# Designing a minibinder against XisI

The target was the XisI protein from Thiothrix subterranea: METPVAFYQRCIKQILSKYGTLKTDDSETELIFDDERMRYLVMWLGWRGHKRIHECAIHIDIVDEQIVIQWNDTEELLDETLMEMGVPKTAICLGTIPPEFRAATLPEESSLYQKAA

The starting design was a minibinder of 71 residues: MEDYRYLVKIINDENGPVVLHEFRYVEGRPDQKKSSLESLLKRAEKHKEEIEEAAKKSGKKVKLRLKIIER

Folding the sequences together gives this model.
Amino acid sequence: METPVAFYQRCIKQILSKYGTLKTDDSETELIFDDERMRYLVMWLGWRGHKRIHECAIHIDIVDEQIVIQWNDTEELLDETLMEMGVPKTAICLGTIPPEFRAATLPEESSLYQKAA
Amino acid sequence: MEDYRYLVKIINDENGPVVLHEFRYVEGRPDQKKSSLESLLKRAEKHKEEIEEAAKKSGKKVKLRLKIIER
């Protein structure tokens, strides 16, 4: 029986794996999947002329059995895609909500992300 | 020097202005799903609404606007 976290890991890797085939003459993506620490990244890597391309395209963590979208510099609406795959909205947090706007909730709420309503 | 074609800022004017978040379009990245100013604004508007909802739930006032910079 698949646990919720194992399901989330599978969903995240399925979404992010689409980027592993993207490249141009000057750049490509690199996938970084760390199941042990539950950290998942897509990087843009390459060169435009003499300018180094080294940027994070997507950064997703799983923390306390929730998906935290820490960064998304792509056109993918990651929260919507995850929900379409069956991830409940309540399991998805936006790490890009400024801390001053995070609602007080249960005592263990981290200041690094906003829990989805 | 940041290399972008378009930059969209979410700005809070309540006690501001303060930039809360930025969305960037940079030509030549591998993920080129026909990214454009229109796509960038759609993402920015969605996130602006997410911040507005978070502020409302936390009892905070905001005055958010989008600012577009073209290079």
């Amino acid at each position: 029986m698949e646990t919720p976290v194992a399901f989330y890991q599978r969903c995240i890797k399925q979404i992010l794996s689409k980027y592993g085939t993207l490249k141009t003459d000057d750049s490509e993506t690199e996938l970084i999947f760390d199941d042990e620490r539950m950290r998942y990244l897509v990087m843009w890597l390459g060169w435009r002329g003499h300018k180094r391309i080294h940027e994070c395209a997507i950064h997703i963590d799983i923390v306390d059995e929730q998906i935290v979208i820490q960064w998304n510099d792509t056109e993918e609406l990651l929260d919507e895609t995850l929900m379409e795959m069956g991830v409940p909205k309540t399991a998805i947090c936006l790490g890009t909500i400024p801390p001053e706007f995070r609602a007080a909730t249960l005592p263990e709420e981290s200041s690094l992300y906003q829990k989805a309503a | 020097m940041e290399d972008y074609r378009y930059l969209v800022k979410i700005i809070n004017d309540e006690n501001g202005p303060v930039v809360l978040h930025e969305f960037r379009y940079v030509e030549g990245r591998p993920d080129q799903k026909k990214s454009s100013l229109e796509s960038l604004l759609k993402r920015a508007e969605k996130h602006k609404e997410e911040i507005e909802e978070a502020a409302k739930k936390s009892g905070k006032k905001v005055k958010l606007r989008l600012k577009i910079i073209e290079r």

Let us begin with the site. A binder loop lay across the target's Tyr19 and Trp44, beside the acidic Glu55, Asp73 and Glu75. The binder's helix ran past the target's Asp79 and Thr96 and, together with a strand, enclosed its Pro98 and Phe101. All structures and binding changes here came from computer prediction, and none was measured at the bench.

## Arg43Leu

Arg43, on the binder's helix, hydrogen-bonded to the target backbone at Asn72 and Thr74 and formed a salt bridge with Asp73. With leucine there, the design ranked lower. Leu43 only rested against the target's Glu75, and the loss of those polar bonds was the likely cost.

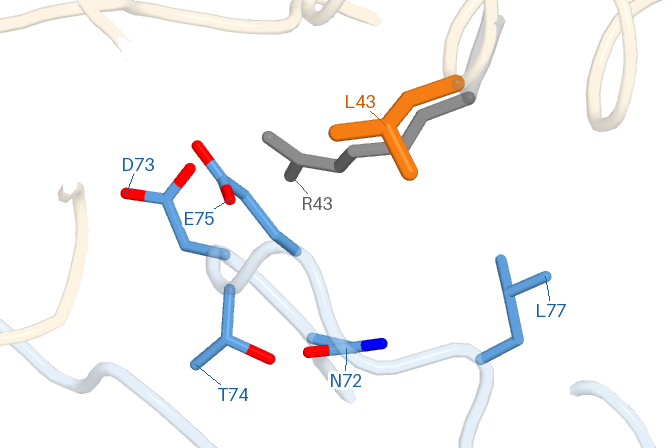
Arg43Leu is shown near the target's Asn72, Asp73, Thr74 and Glu75, with the old side chain gray, the new one orange and target residues blue. These views use one predicted model apiece and draw its polar contacts as dashes; only those that persist from model to model count as bonds in the text.

## Ser35Asn

Ser35, in the binder's loop, had no lasting contact with the target. Asparagine left the ranking about level. It found no partner either, so it presumably had little to add.

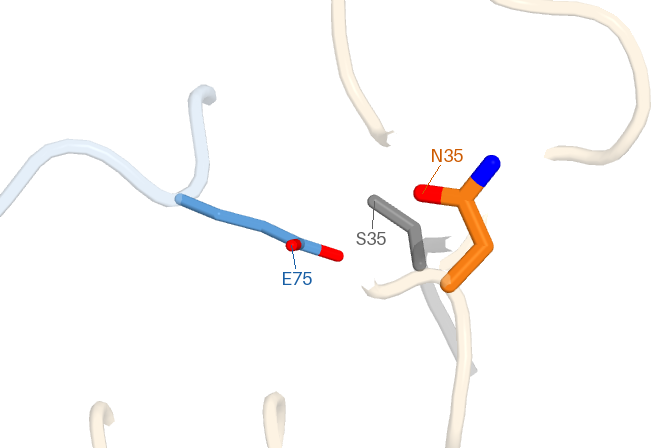
Ser35Asn is shown with the target's Glu75.

## Asp31Phe

In the same loop, Asp31 lay against the target's Tyr19 and Trp44. The phenylalanine design outperformed the start in silico and became the running best.

Phe31 kept both contacts and reached the target's Ala57, Asp73 and Thr74. The binder's Gln32 and Lys33 gained hydrogen bonds to Asp73 and Glu75, although Arg43 lost its salt bridge. The ring probably filled this partly aromatic pocket better than a carboxylate, which is costly to bury beside another acid.

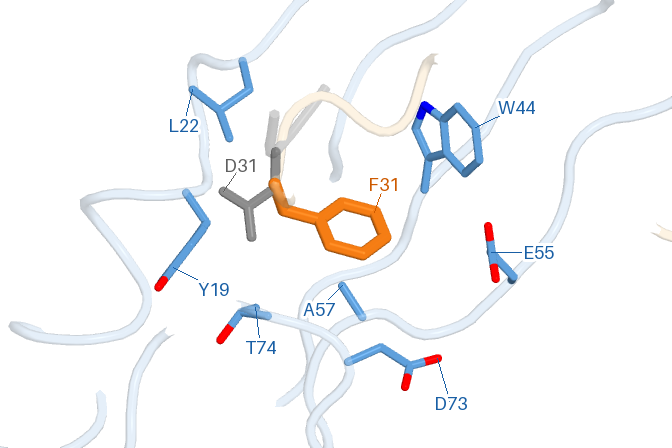
Asp31Phe is shown among the target's Tyr19, Trp44, Ala57, Asp73 and Thr74.

## Glu50Asp

The binder's helical Glu50 touched the target's Leu94 and sat near the like charge of Asp79. Shortening it to aspartate barely moved the prediction. Both the contact and the charge pairing persisted, which may explain why.

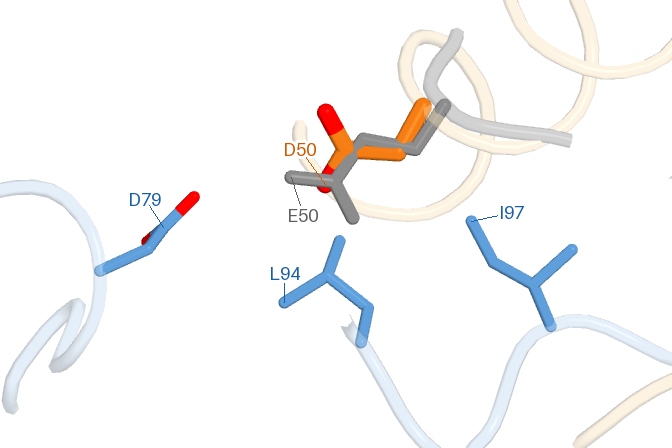
Glu50Asp is shown with the target's Asp79, Leu94 and Ile97.

## Glu27Pro

Glu27, in the binder's loop, only grazed the target's Arg48 in this comparison. The proline design ranked about the same. Its contact was equally faint, suggesting that the glutamate side chain contributed little.

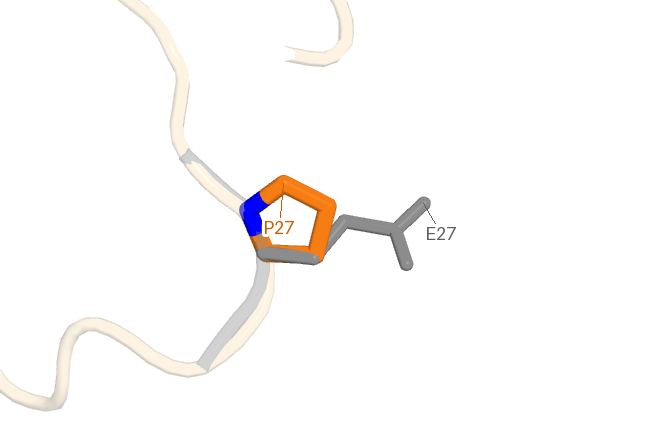
Glu27Pro is shown with no target residue near enough to draw.

## Arg29Ser and Ile51Arg

The binder's loop residue Arg29 lay on the target's Trp44 and formed salt bridges with Glu55 and Asp73, while Ile51, on the helix, nestled against Pro98 and Phe101. With both changed, predicted binding was far weaker.

Ser29 kept only Trp44. Arg51 touched the target's Ile97 and Pro98 and bonded to the Thr96 backbone, but left Phe101. The binder's Arg24 took over the salt bridges without rescuing the design. Either the lost arginine or a charge on the greasy patch could have been responsible.

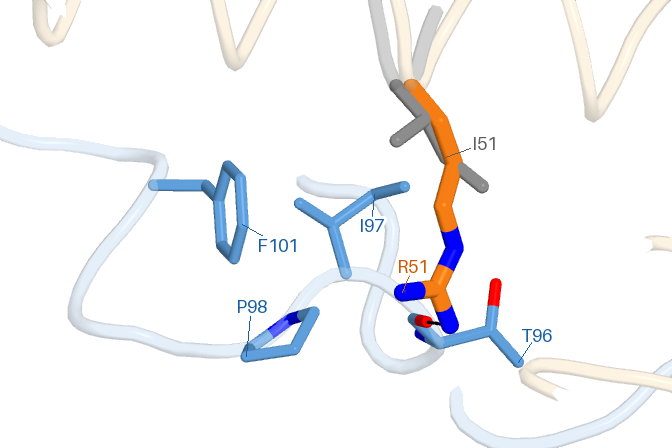
Ile51Arg is shown with the target's Thr96, Ile97, Pro98 and Phe101.

## Leu20Lys

From the binder's second strand, Leu20 also pressed on the target's Pro98 and Phe101. The calculation disfavored lysine here. Lys20 made no persistent contact, probably because its charged tip preferred water to those nonpolar rings.

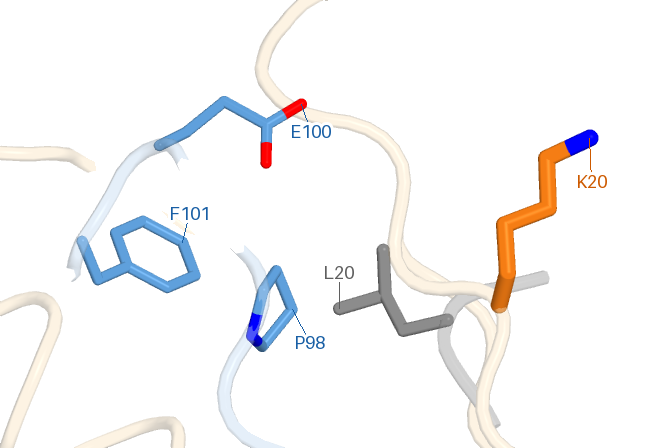
Leu20Lys is shown with the target's Pro98, Glu100 and Phe101.

## Glu45Lys and Ser58Ala

On the binder's helix, Glu45 had no regular partner, and Ser58 just brushed the target's Glu100 and Phe101. This design was on a par with the running best. Lys45 stayed clear of the interface, while Ala58 settled on Phe101, apparently too small a contact to matter.

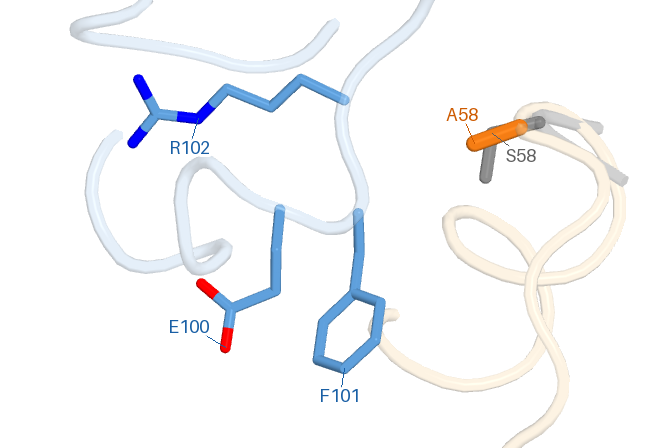
Ser58Ala is shown with the target's Glu100, Phe101 and Arg102.

## Ala54Ser and Ser58Ala

Here Ser58Ala accompanied a change at the binder's Ala54, a helix residue resting on the target's Phe101. Predicted binding was essentially unchanged.

Ser54 touched the target's Ile97 and hydrogen-bonded to Gln114 and the Phe101 backbone, while Ala58 met Arg102 and Ala103. The binder's Ile51, however, lost Phe101, and its Lys60 lost a bond to Glu100. Gains and losses may have cancelled.

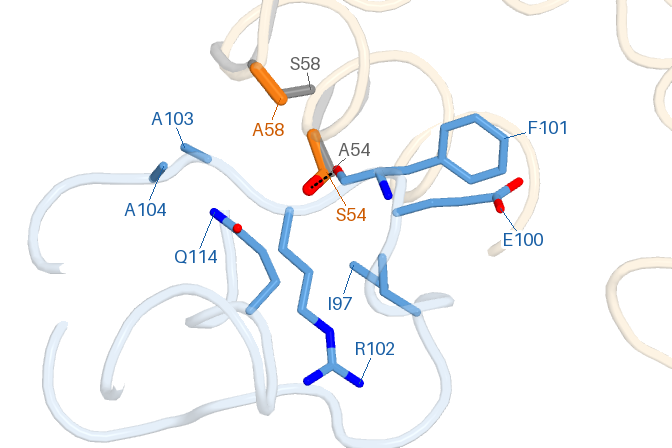
Ala54Ser and Ser58Ala are shown with the target's Ile97, Phe101, Arg102, Ala103 and Gln114.

## Glu50Asp and Ala54Ser

These two helix changes replaced the binder's Glu50, which touched the target's Leu94, and Ala54, which touched Phe101. The calculation showed no real preference. Asp50 kept the old neighbors, and Ser54 again met Ile97 and bonded to the Phe101 backbone, seemingly an even trade for alanine's packing.

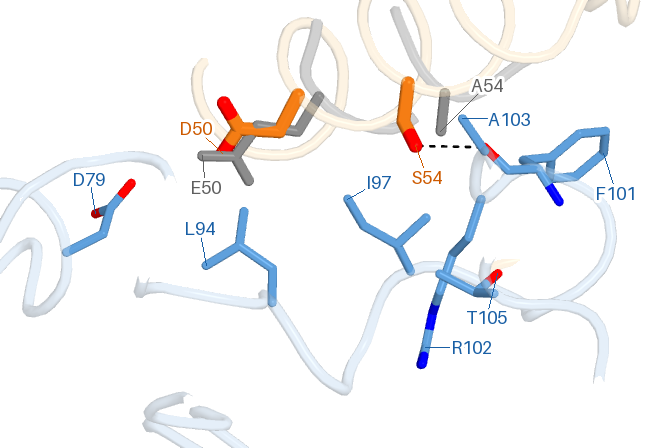
Glu50Asp and Ala54Ser are shown with the target's Asp79, Leu94, Ile97 and Phe101.

## Asn12Asp and Lys33Arg

Asn12, on the binder's first strand, had no stable contact, and Lys33, in the loop, bonded through its backbone to the target's Glu75. The pair left the ranking much as it was. Asp12 skimmed the target's Phe101, and Arg33 kept the backbone bond while adding a salt bridge to Glu75. Perhaps competition from water made that bridge worth little.

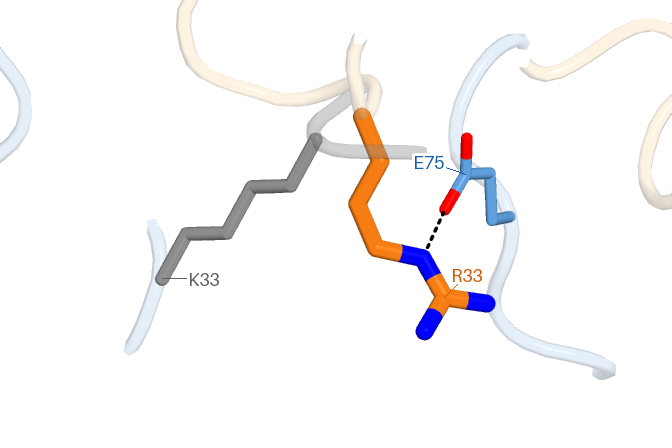
Lys33Arg is shown with the target's Glu75.

## Ser58Ala

Next, the binder's Ser58, at the fringe of the target's Glu100 and Phe101, was changed alone. The design performed comparably in silico. Ala58 leaned on Phe101, but this helix position appeared content with either small residue.

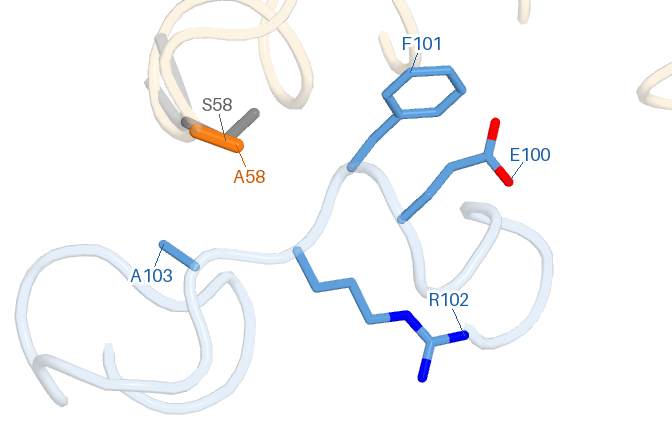
Ser58Ala is shown with the target's Glu100, Phe101, Arg102 and Ala103.

## Gln32Ala and Lys57Leu

The binder's loop residue Gln32 hydrogen-bonded to the backbone of the target's Asp73, whereas Lys57, on the helix, had no consistent partner. The design underperformed in silico.

Ala32 lost the bond, the binder's Arg29 and Phe31 stopped packing against Asp73, and Leu57 scarcely reached the target's Gln114. A loosened loop was a plausible cause, though the changes were not separated.

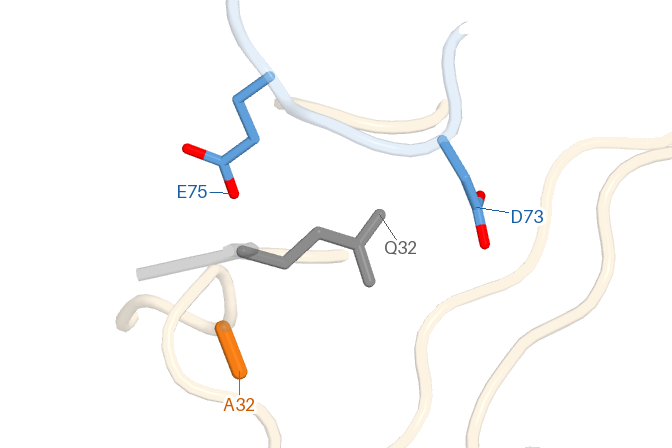
Gln32Ala is shown with the target's Asp73 and Glu75.

## Glu2Asp and Lys60Arg

Near the binder's amino terminus, Glu2 hardly met the target's Lys51. The binder's Lys60, just beyond the helix, lay on the target's Phe101 and bonded to the Glu100 backbone. Predicted binding held steady. Asp2 had no lasting contact and Arg60 reproduced both of lysine's, as one might expect from such conservative changes.

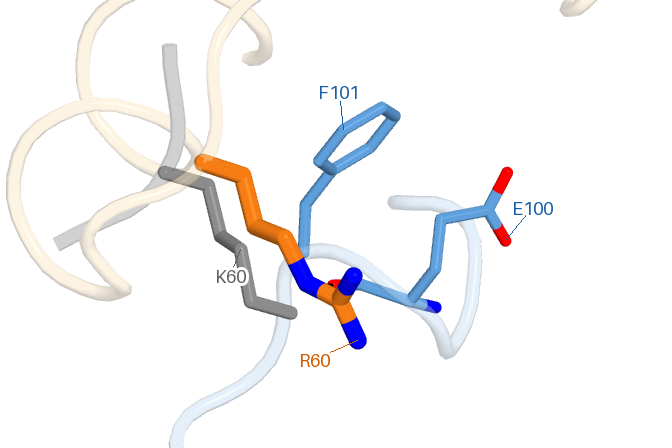
Lys60Arg is shown with the target's Glu100 and Phe101.

## Val8Ile and Ser35Gly

Neither Val8, on the binder's first strand, nor Ser35, in its loop, was in steady touch with the target. Together these changes were favored by the calculation, and both were carried into the new running best.

Ile8 remained outside the interface, but the Gly35 backbone bonded to the target's Glu75, which also gained contacts from the binder's Gln32 and Ser39. Glycine may have allowed a turn that serine and asparagine could not easily adopt. Isoleucine could also have helped within the fold, so the credit belonged to the pair.

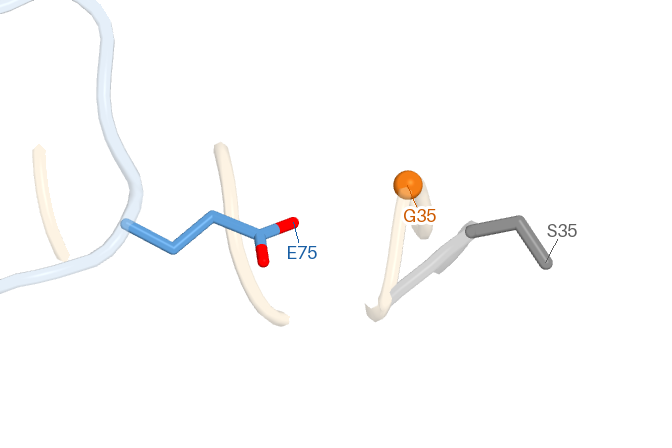
Ser35Gly is shown with the target's Glu75.

## Phe31Glu

The binder's Phe31 sat among the target's Tyr19, Trp44, Ala57, Asp73 and Thr74. With glutamate, the design ranked far lower.

Glu31 retained only Trp44 and Thr74, and the binder's Gln32 and Lys33 lost the bonds that had arrived with phenylalanine. Both acids had now trailed the ring, suggesting that this pocket suited nonpolar bulk, and that filling it helped seat the neighboring loop residues.

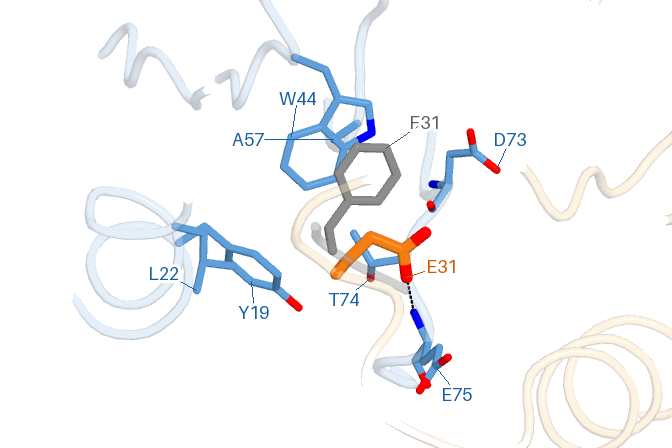
Phe31Glu is shown among the target's Tyr19, Trp44, Ala57, Asp73 and Thr74.

## Glu27Gly and Gln32Lys

In the running best, the binder's Glu27 backbone bonded to the target's Arg48, and Gln32 bonded to the Asp73 backbone while touching Glu75. Changing both loop residues made predicted binding much weaker.

Gly27 barely reached Arg48. Lys32 formed a salt bridge with Asp73, but the hydrogen bond to the backbone disappeared, as it had with alanine. That bond may have mattered more than matching charges, although glycine could also have slackened the loop.

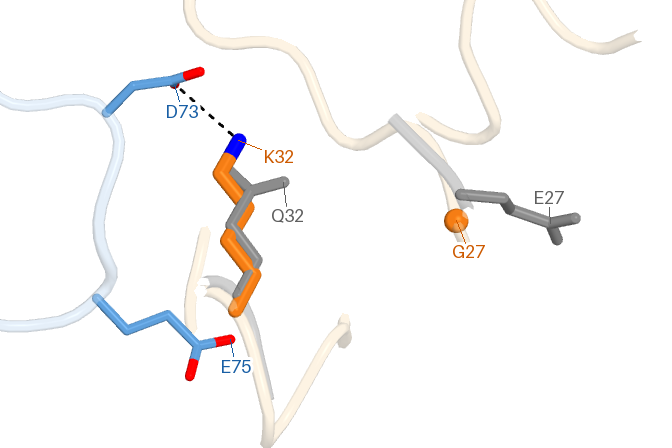
Gln32Lys and Glu27Gly are shown with the target's Asp73 and Glu75.

## Glu50Met

On the binder's helix, Glu50 still touched the target's Leu94, close to the negative Asp79. The methionine design ranked lower.

Met50 kept Leu94 and removed the apparent repulsion, yet the binder's His47 lost its hydrogen bond to the target's Thr96 side chain. That loss may have contributed, but the contacts did not explain why either acid did better.

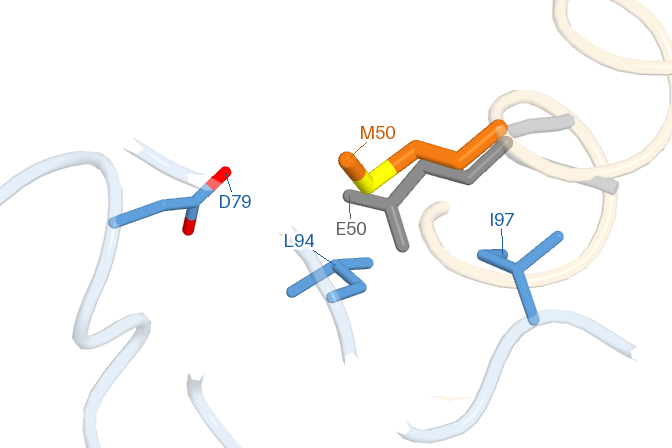
Glu50Met is shown with the target's Asp79, Leu94 and Ile97.

## The final design

The best design overall carried Val8Ile, Asp31Phe and Ser35Gly: MEDYRYLIKIINDENGPVVLHEFRYVEGRPFQKKGSLESLLKRAEKHKEEIEEAAKKSGKKVKLRLKIIER

It ranked far higher than the start, and its interface was predicted with confidence.

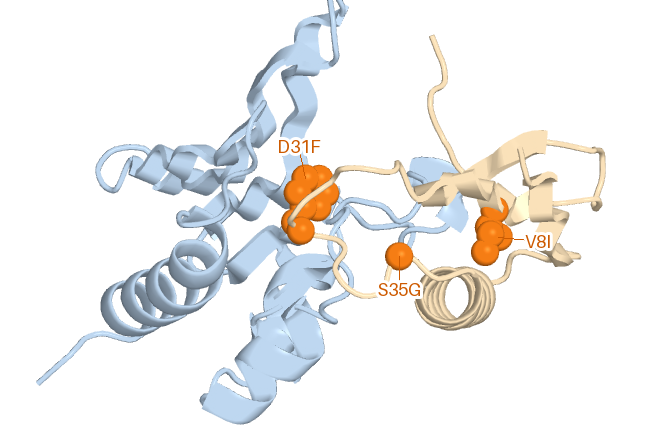
The final complex is shown with the target pale blue, the binder pale orange and the side chains that differ from the start as orange spheres.

## What XisI wants from a binder

The predictions favored an aromatic ring at binder position 31, against the target's Tyr19 and Trp44, and leucine at position 20, against Pro98 and Phe101. Around the target's Asn72 to Glu75, they favored hydrogen bonds involving the backbone, made by the binder's Arg43, Gln32 and Gly35. Evidence for the last two came only from paired changes, as did the case for keeping Arg29 by the target's acids and a nonpolar Ile51 on Phe101. The binder's His47 also held the target's Thr96, but was never varied.

The calculation disfavored acids at binder position 31, lysine at 20, leucine at 43 and methionine at 50, where either acid served. It tolerated small residues at 54 and 58 and either lysine or arginine at 33 and 60. Extra salt bridges alone did not strengthen predicted binding, so the safer course by these predictions is to fill the nonpolar patches and preserve the backbone hydrogen bonds between them.